# Mutations in a nanobody directed at a DUF3006 protein

The target is a DUF3006 domain-containing protein from Bacillota.

Target sequence: MKDKAVVDRIVDGLHAVLLVGESEEERIVPLARLPEGVREGMWLEVRFDGETLVEAEIDHEETERVKKRIAAKLEALRRRGLKGM

Starting nanobody, numbered sequentially along the chain: QVQLQESGGGLVQAGGSLRLSCAASAALSNILSVGWYRQAPGKERAAAAAATSNGRTYAADSVKGRFTISRDNAKNTVYLQMNSLKPEDTAVYYCAAHESEYSLKFYWGQGTQVTVSS

Co-folded model of the target and the binder:
């Protein structure tokens, strides 16, 4: 069974910290085990066997929705000079 | 994650100039935007100027025409040229990077003090 996950951060260019499922459980995986082009904030579908990541693919629909939301928020912040960031 | 290191701050007389540098640990072409933010005593941190990977630049109205941001992709460095400095430009200046179009996370340098005396 695959879970939804978001890439919370990428550390030292070597590992990604994923927030997995609705509980947002942190899982640390090697970046090399993820599809090429993965960036912070992208959404994935993942499957774990125990603690081992065995499948990962980009959830393109959710990732595109996030991109649009982020772009809108950045536009609003630029108009206000990024106060409160 | 991106590590950023600022340099070039200091004390300068009003009307003077300074150039700040921000060295990035990752290729600038892989970073959506890099910019300069400043925080004066008792005030919120606010954007001064930013440059995106596609070559667009932004500047706050308060510094427009006086501050120029530029990128040197070969050196992974972003510069802030500050001319016609005023005492109200006194602040800690932070370099910040927005790495991913999928996140609002910013990565920050430690800051460099700029003090403009009358």
């Amino acid at each position: 069974m695959k879970d939804k996950a978001v890439v919370d951060r990428i550390v030292d260019g070597l590992h990604a910290v994923l927030l997995v499922g609705e509980s947002e459980e942190e899982r640390i995986v090697p970046l090399a085990r993820l599809p090429e082009g993965v960036r912070e904030g992208m959404w994935l579908e993942v499957r774990f066997d125990g603690e081992t990541l065995v499948e990962a693919e980009i959830d393109h629909e959710e990732t595109e929705r996030v991109k649009k939301r982020i772009a809108a928020k950045l536009e609003a912040l630029r108009r206000r000079g990024l106060k409160g960031m | 994650q991106v590590q950023l290191q600022e340099s070039g701050g200091g004390l300068v007389q009003a009307g003077g100039s300074l150039r700040l540098s921000c060295a990035a640990s990752a290729a600038l072409s892989n970073i959506l935007s890099v910019g300069w933010y400043r925080q004066a005593p008792g005030k919120e941190r606010a954007a001064a100027a930013a440059a995106t990977s596609n070559g667009r630049t932004y500047a706050a109205d308060s510094v427009k025409g006086r501050f120029t941001i530029s990128r040197d992709n070969a050196k992974n460095t972003v510069y802030l040229q500050m001319n016609s400095l005023k005492p109200e430009d006194t602040a800690v200046y932070y370099c910040a990077a927005h790495e991913s179009e999928y996140s609002l996370k910013f990565y920050w340098g430690q800051g460099t003090q700029v003090t403009v005396s009358s």

All structures and outcomes here are computed predictions, with no confirmation by experiment.

1. Carrying isoleucine in place of Tyr58 and phenylalanine in place of Ser103, the binder is predicted to attach far less firmly. Tyr58, in CDR2, grazes target Arg78, while Ser103, in CDR3, lies just within reach of target Glu40, Gly41 and Ile70. A phenyl ring may crowd that space, but no reliable pose emerges to show it. The starting design remains the incumbent.

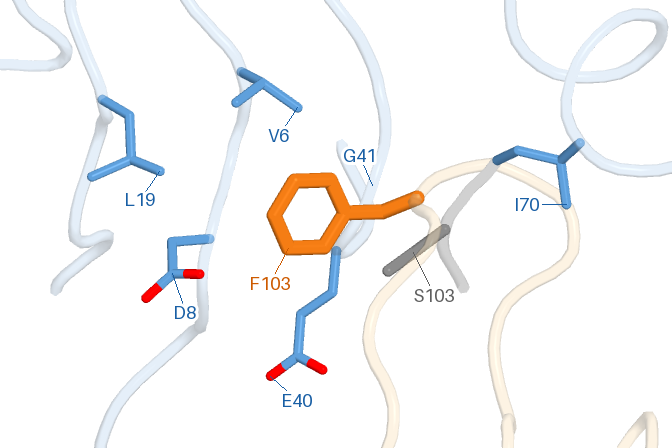
Phenylalanine (orange) in place of Ser103 (gray), with target residues including Glu40, Gly41 and Ile70 in blue. Each close-up shows one of several predicted models, with close polar atoms joined by dashes; only those that persist from model to model count as bonds in the text.

2. Engineered into the incumbent, glutamine in place of Asn30 and lysine in place of Tyr58 tighten predicted binding. In CDR1, Gln30 keeps the backbone hydrogen bond that asparagine makes with target Arg39. Position 58 trades a glancing contact with target Arg78 for one with Met85. These contacts do not explain the gain, and neither mutation can be credited alone. Both are carried forward.

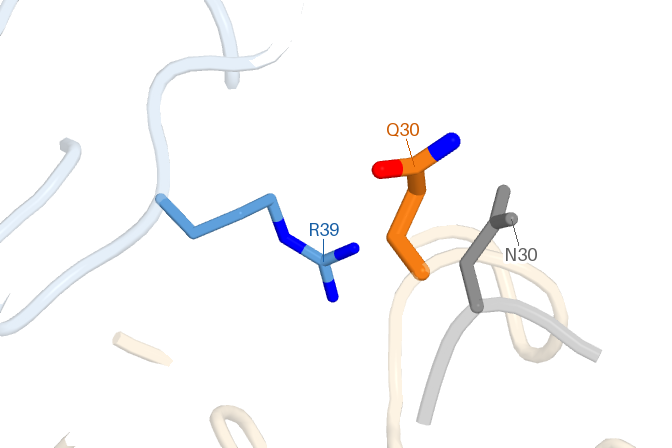
Glutamine in place of Asn30, beside target Arg39.

3. For leucine in place of Tyr102 with isoleucine in place of Leu104, the computed effect is strongly unfavorable. In CDR3, Tyr102 rests against target Arg39, Gly41, Met42, Thr63 and Lys67, and Leu104 against the target's helical Ile70, Lys73 and Leu74. The variant cannot be placed with confidence, which suggests that hydrophobicity alone does not substitute for side-chain shape.

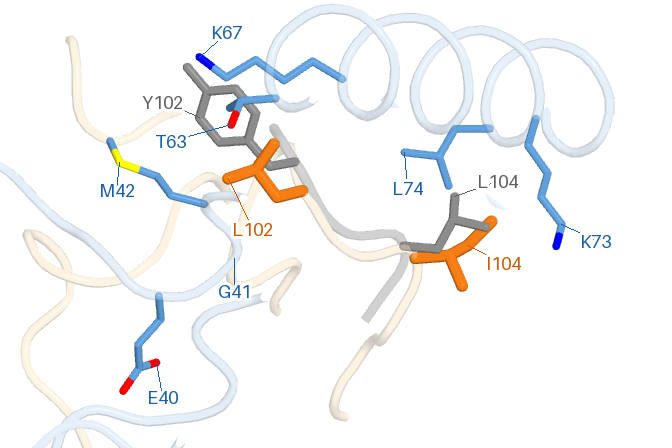
Leucine in place of Tyr102 and isoleucine in place of Leu104, near target Met42, Lys67 and Leu74.

4. With aspartate in place of Glu101 and serine in place of Tyr102, the binder is expected to hold far more weakly. In the incumbent, Glu101 of CDR3 lies against target Lys67 and forms a salt bridge with it. Aspartate keeps the charge with less reach, and serine gives up the ring's broad surface. Either could matter, but the variant's pose is uncertain.

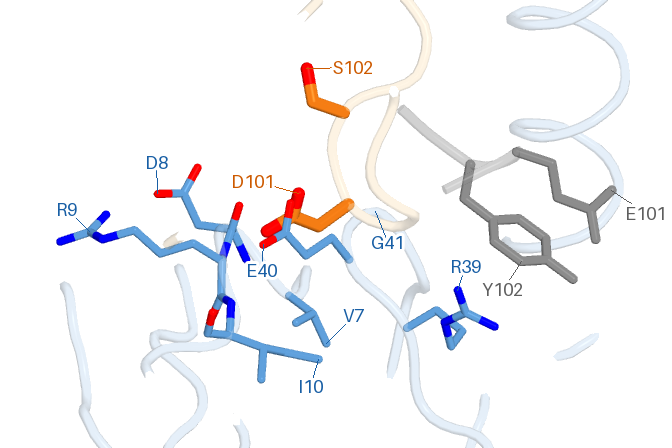
Aspartate in place of Glu101 and serine in place of Tyr102, overlaid on the earlier pose, with target Asp8, Arg39 and Glu40.

5. Introduced together, glutamine in place of Leu104 and arginine in place of Tyr107 greatly loosen modelled binding. Gln104 still meets target Ile70 but leaves Lys73 and Leu74. In CDR3, Arg107 replaces tyrosine's hydrogen bond to target Glu40 with a salt bridge. Glu40 also gains a salt bridge from binder Lys105 and packing from Ser103, while losing its backbone hydrogen bond with binder Gln1. The added charge pairs apparently fail to offset the losses.

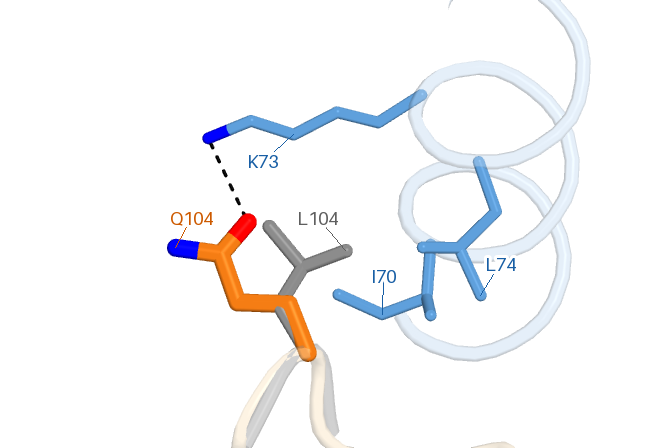
Glutamine in place of Leu104, with target Ile70, Lys73 and Leu74.

6. The predicted effect of lysine in place of Tyr102 and phenylalanine in place of Tyr107 is a large loss of binding. No dependable pose results. Lysine would bring a positive charge near target Lys67, and phenylalanine lacks the hydroxyl that probably bonds to target Glu40, so both mutations are plausible causes.

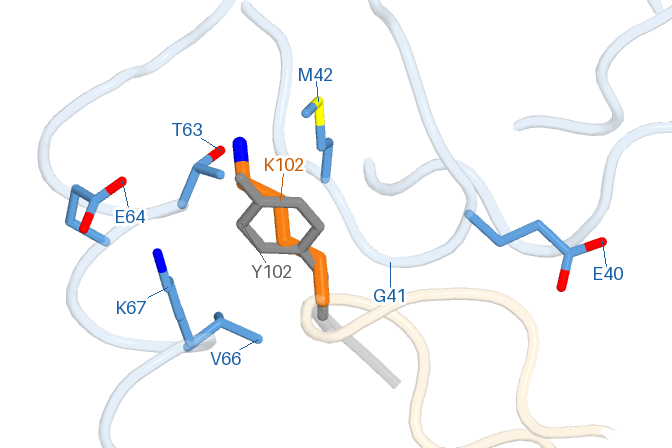
Lysine in place of Tyr102, overlaid on the earlier pose, with target Met42, Thr63 and Lys67.

7. Carrying isoleucine in place of Ala59 and aspartate in place of Leu104, the binder is predicted to attach more firmly. Position 59, in CDR2, only brushes target Met85 before and after, although binder Lys58 now settles against that methionine. Asp104 gives up target Leu74, keeps Ile70, and gains a salt bridge with Lys73 and a backbone hydrogen bond with Lys83. A short acid seems suited to this lysine-bearing surface, though its contribution is not isolated. Both mutations enter the incumbent.

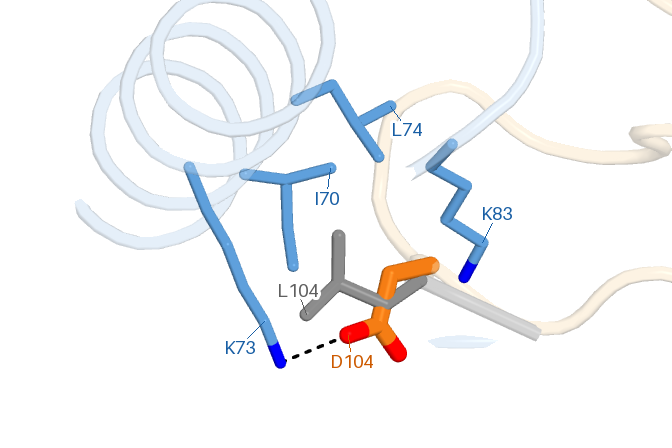
Aspartate in place of Leu104, with target Ile70, Lys73, Leu74 and Lys83.

8. Built into this incumbent, glutamate in place of Tyr102 and glycine in place of Asp104 sharply weaken predicted binding. The complex is not confidently resolved. The mutations remove both the ring that covers target Gly41, Met42, Thr63 and Lys67 and the carboxylate that pairs with Lys73. Glycine may also make the loop more flexible.

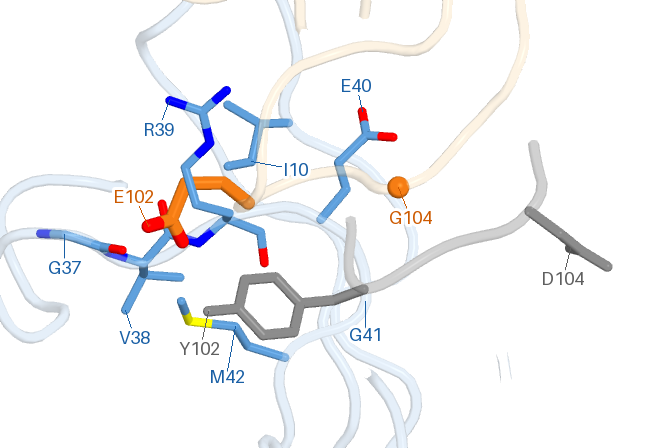
Glutamate in place of Tyr102 and glycine in place of Asp104, overlaid on the earlier pose, with target Arg39 through Met42.

9. For valine in place of Lys58 with aspartate in place of Glu99, the computed effect is unfavorable. Val58 keeps contact with target Met85 and removes a positive charge near Arg78, while Asp99, in CDR3, still leaves an acid close to target Glu40. Elsewhere, target Lys83 loses its backbone hydrogen bond with binder Asp104 and its packing with Phe106. These indirect losses may outweigh any relief of repulsion.

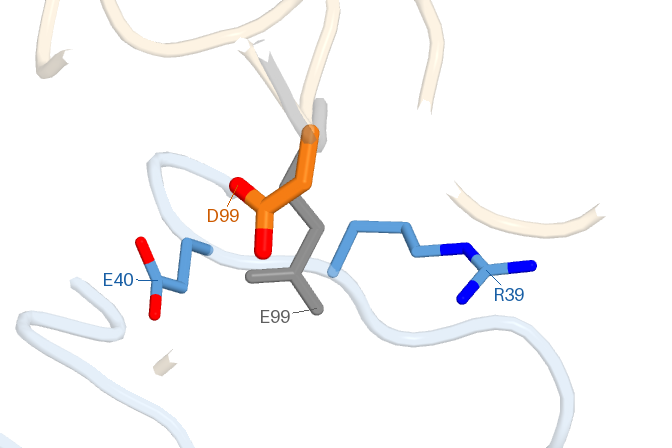
Aspartate in place of Glu99, beside target Arg39 and Glu40.

10. Bearing arginine in place of Lys58 and phenylalanine in place of Ser100, the binder is expected to attach much less firmly. Ser100, in CDR3, sits against target Glu40 and hydrogen-bonds to its backbone. Phenylalanine adds bulk and has no hydroxyl, while arginine retains the positive charge near target Arg78. Without a trustworthy pose, crowding at position 100 is only a possibility.

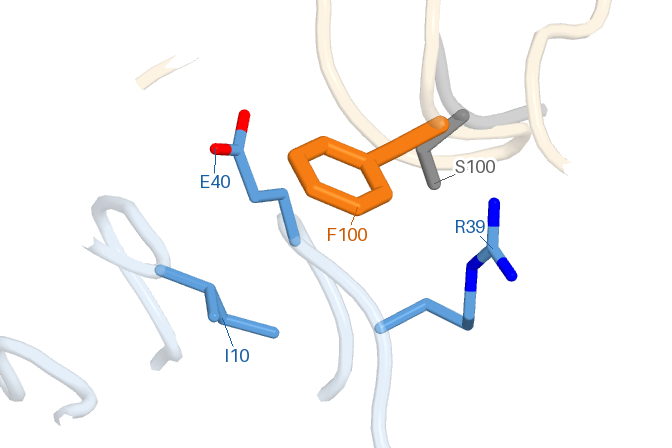
Phenylalanine in place of Ser100, overlaid on the earlier pose, with target Ile10, Arg39 and Glu40.

11. Engineered into the incumbent, phenylalanine in place of Tyr102 and leucine in place of Phe106 greatly reduce predicted affinity. The first mutation removes only a hydroxyl, and the second removes a CDR3 ring that leans on target Lys83. No convincing pose remains, so keeping a ring at position 102 is insufficient here, although this round cannot separate the two losses.

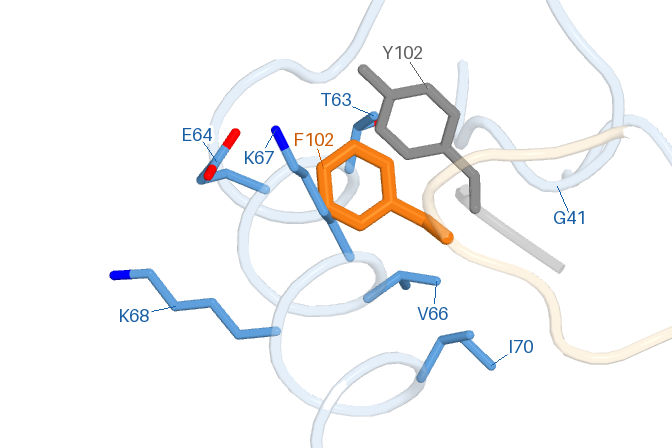
Phenylalanine in place of Tyr102, overlaid on the earlier pose, with target Gly41, Thr63 and Lys67.

12. The modelled effect of arginine in place of Ser100 and asparagine in place of Tyr107 is highly unfavorable. Both original residues touch and hydrogen-bond to target Glu40. Arginine complements that acid in charge but may be too large for serine's site, and asparagine may be too short to reach it. The pose is too uncertain to check either idea.

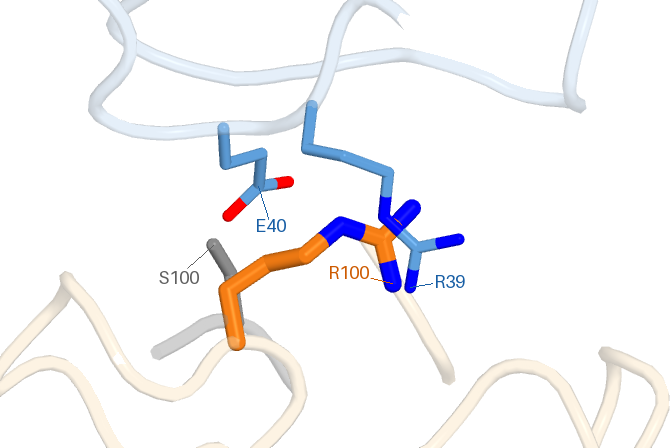
Arginine in place of Ser100, overlaid on the earlier pose, with target Arg39 and Glu40.

13. With aspartate in place of Gln30 and tyrosine in place of His98, the binder is predicted to hold far less tightly. Gln30 makes a backbone hydrogen bond with target Arg39, whereas His98, in CDR3, scarcely reaches target Leu74. The variant has no reliable placement. Another acid near target Glu40, or a larger ring at the base of CDR3, could be responsible.

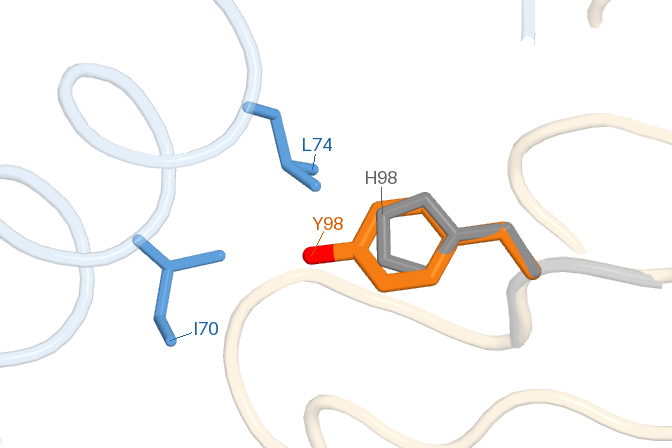
Tyrosine in place of His98, overlaid on the earlier pose, with target Ile70 and Leu74.

14. Added to the incumbent, proline in place of Ile59 and arginine in place of Tyr107 severely loosen computed binding. Ile59 has little contact with target Met85, but proline could distort the binder's backbone. No clear pose is found. As in round 5, arginine at position 107 accompanies a large loss, suggesting that target Glu40 is better served there by tyrosine.

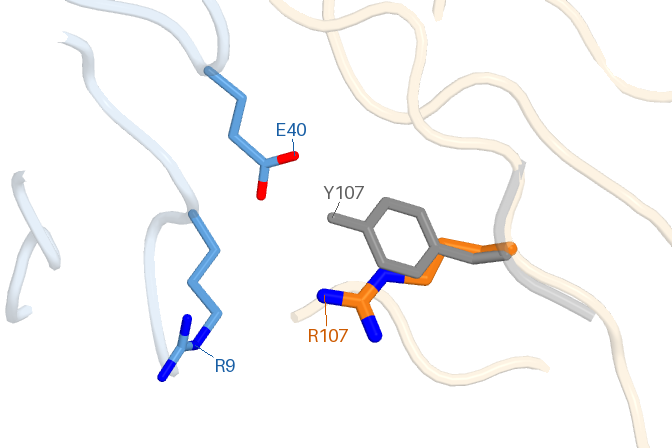
Arginine in place of Tyr107, overlaid on the earlier pose, with target Arg9 and Glu40.

15. For serine in place of Glu99 with glutamate in place of Asp104, the predicted effect is strongly unfavorable. The binder adopts a different pose. Position 99, formerly near target Glu40, now hydrogen-bonds to target Glu24. Glu104 still touches target Ile70, but its salt bridge goes to Arg69 instead of Lys73, and its backbone hydrogen bond to Lys73 instead of Lys83. The longer acid may favor this shift, though serine could also drive it.

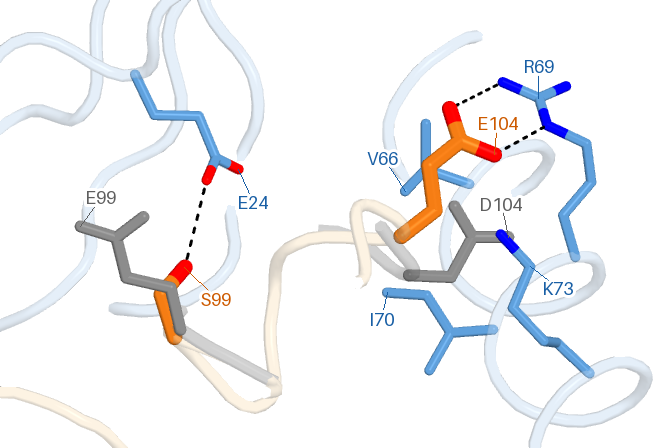
Serine in place of Glu99 and glutamate in place of Asp104, with the earlier binder overlaid on the variant's pose, near target Glu24, Arg69 and Lys73.

16. Carrying glutamate in place of Ile59 and phenylalanine in place of Tyr107, the binder is expected to attach far more weakly. Its placement is again doubtful. Glutamate would put a charge near target Met85, and phenylalanine cannot make a side-chain hydrogen bond to target Glu40. Together with round 6, this points to a role for the Tyr107 hydroxyl without isolating it.

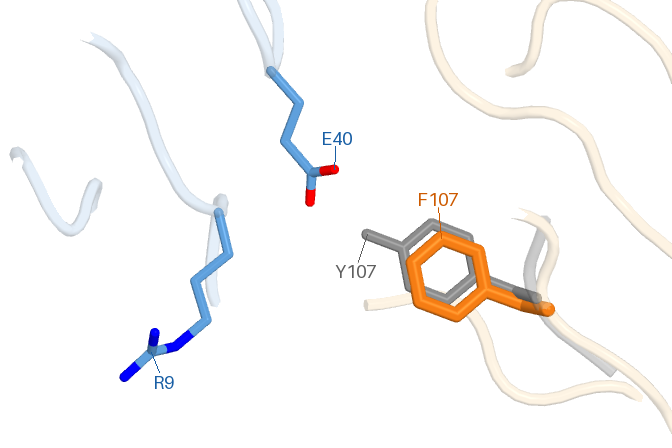
Phenylalanine in place of Tyr107, beside target Arg9 and Glu40.

17. Introduced into the incumbent, aspartate in place of Gln30 and tyrosine in place of Ser100 greatly weaken predicted binding. The original residues hydrogen-bond to neighboring target loop residues, Arg39 and Glu40, and the variant yields no credible pose. Tyrosine retains a hydroxyl but, like phenylalanine and arginine, is much larger than serine. Size may therefore be the difficulty, although Asp30 also accompanies the loss in round 13.

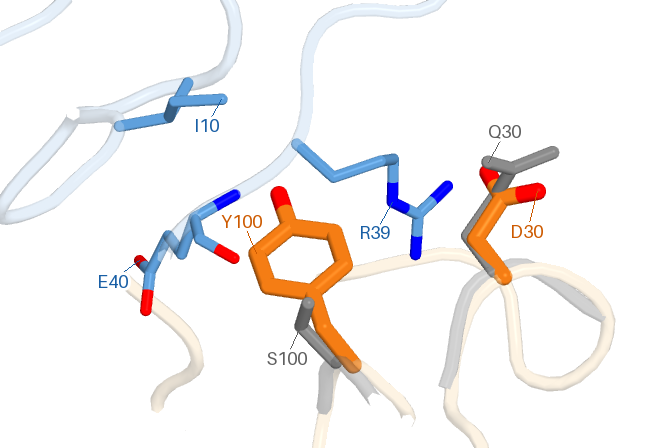
Aspartate in place of Gln30 and tyrosine in place of Ser100, overlaid on the earlier pose, with target Ile10, Arg39 and Glu40.

The best design overall comes from round 7 and carries glutamine in place of Asn30, lysine in place of Tyr58, isoleucine in place of Ala59 and aspartate in place of Leu104. It is predicted to bind far better than the starting nanobody, with moderate confidence in the modelled interface.

Final sequence: QVQLQESGGGLVQAGGSLRLSCAASAALSQILSVGWYRQAPGKERAAAAAATSNGRTKIADSVKGRFTISRDNAKNTVYLQMNSLKPEDTAVYYCAAHESEYSDKFYWGQGTQVTVSS

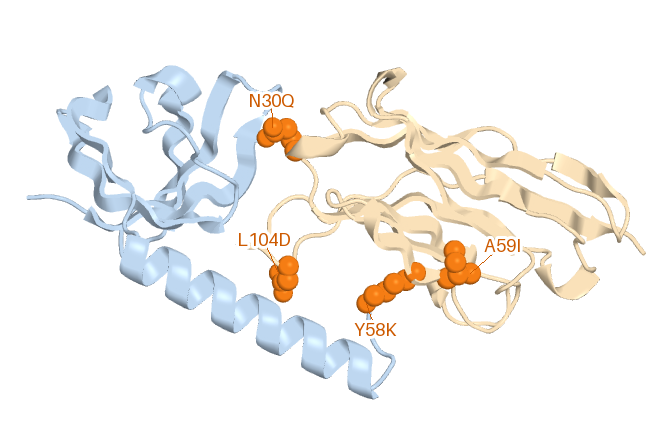
The final complex, with the target pale blue, the binder pale orange and side chains that differ from the start as orange spheres.

The predictions favor a binder whose CDR3 spans the target's Glu40 region and its helical surface from Thr63 to Lys73. Target Glu40 is held by a small hydroxyl-bearing residue at binder position 100 and a tyrosine at 107, while a tyrosine at 102 covers target Gly41, Met42, Thr63 and Lys67. Complementary charges flank this core: binder Glu101 pairs with target Lys67, the short acid Asp104 with target Lys73, and Lys105 with target Asp8. At the edges, binder Gln1 and Gln30 make backbone hydrogen bonds, and binder Tyr37, Ala47, Lys58 and Phe106 support the target's tail from Lys83 to Met85.

The predictions disfavor variants that enlarge Ser100, replace Tyr102 or Tyr107 even with phenylalanine, or place aspartate at position 30. Adding salt bridges or removing a like-charge pair is no assurance of better predicted binding when other contacts shift. Because every round changes two residues, these preferences remain inferences from paired mutations.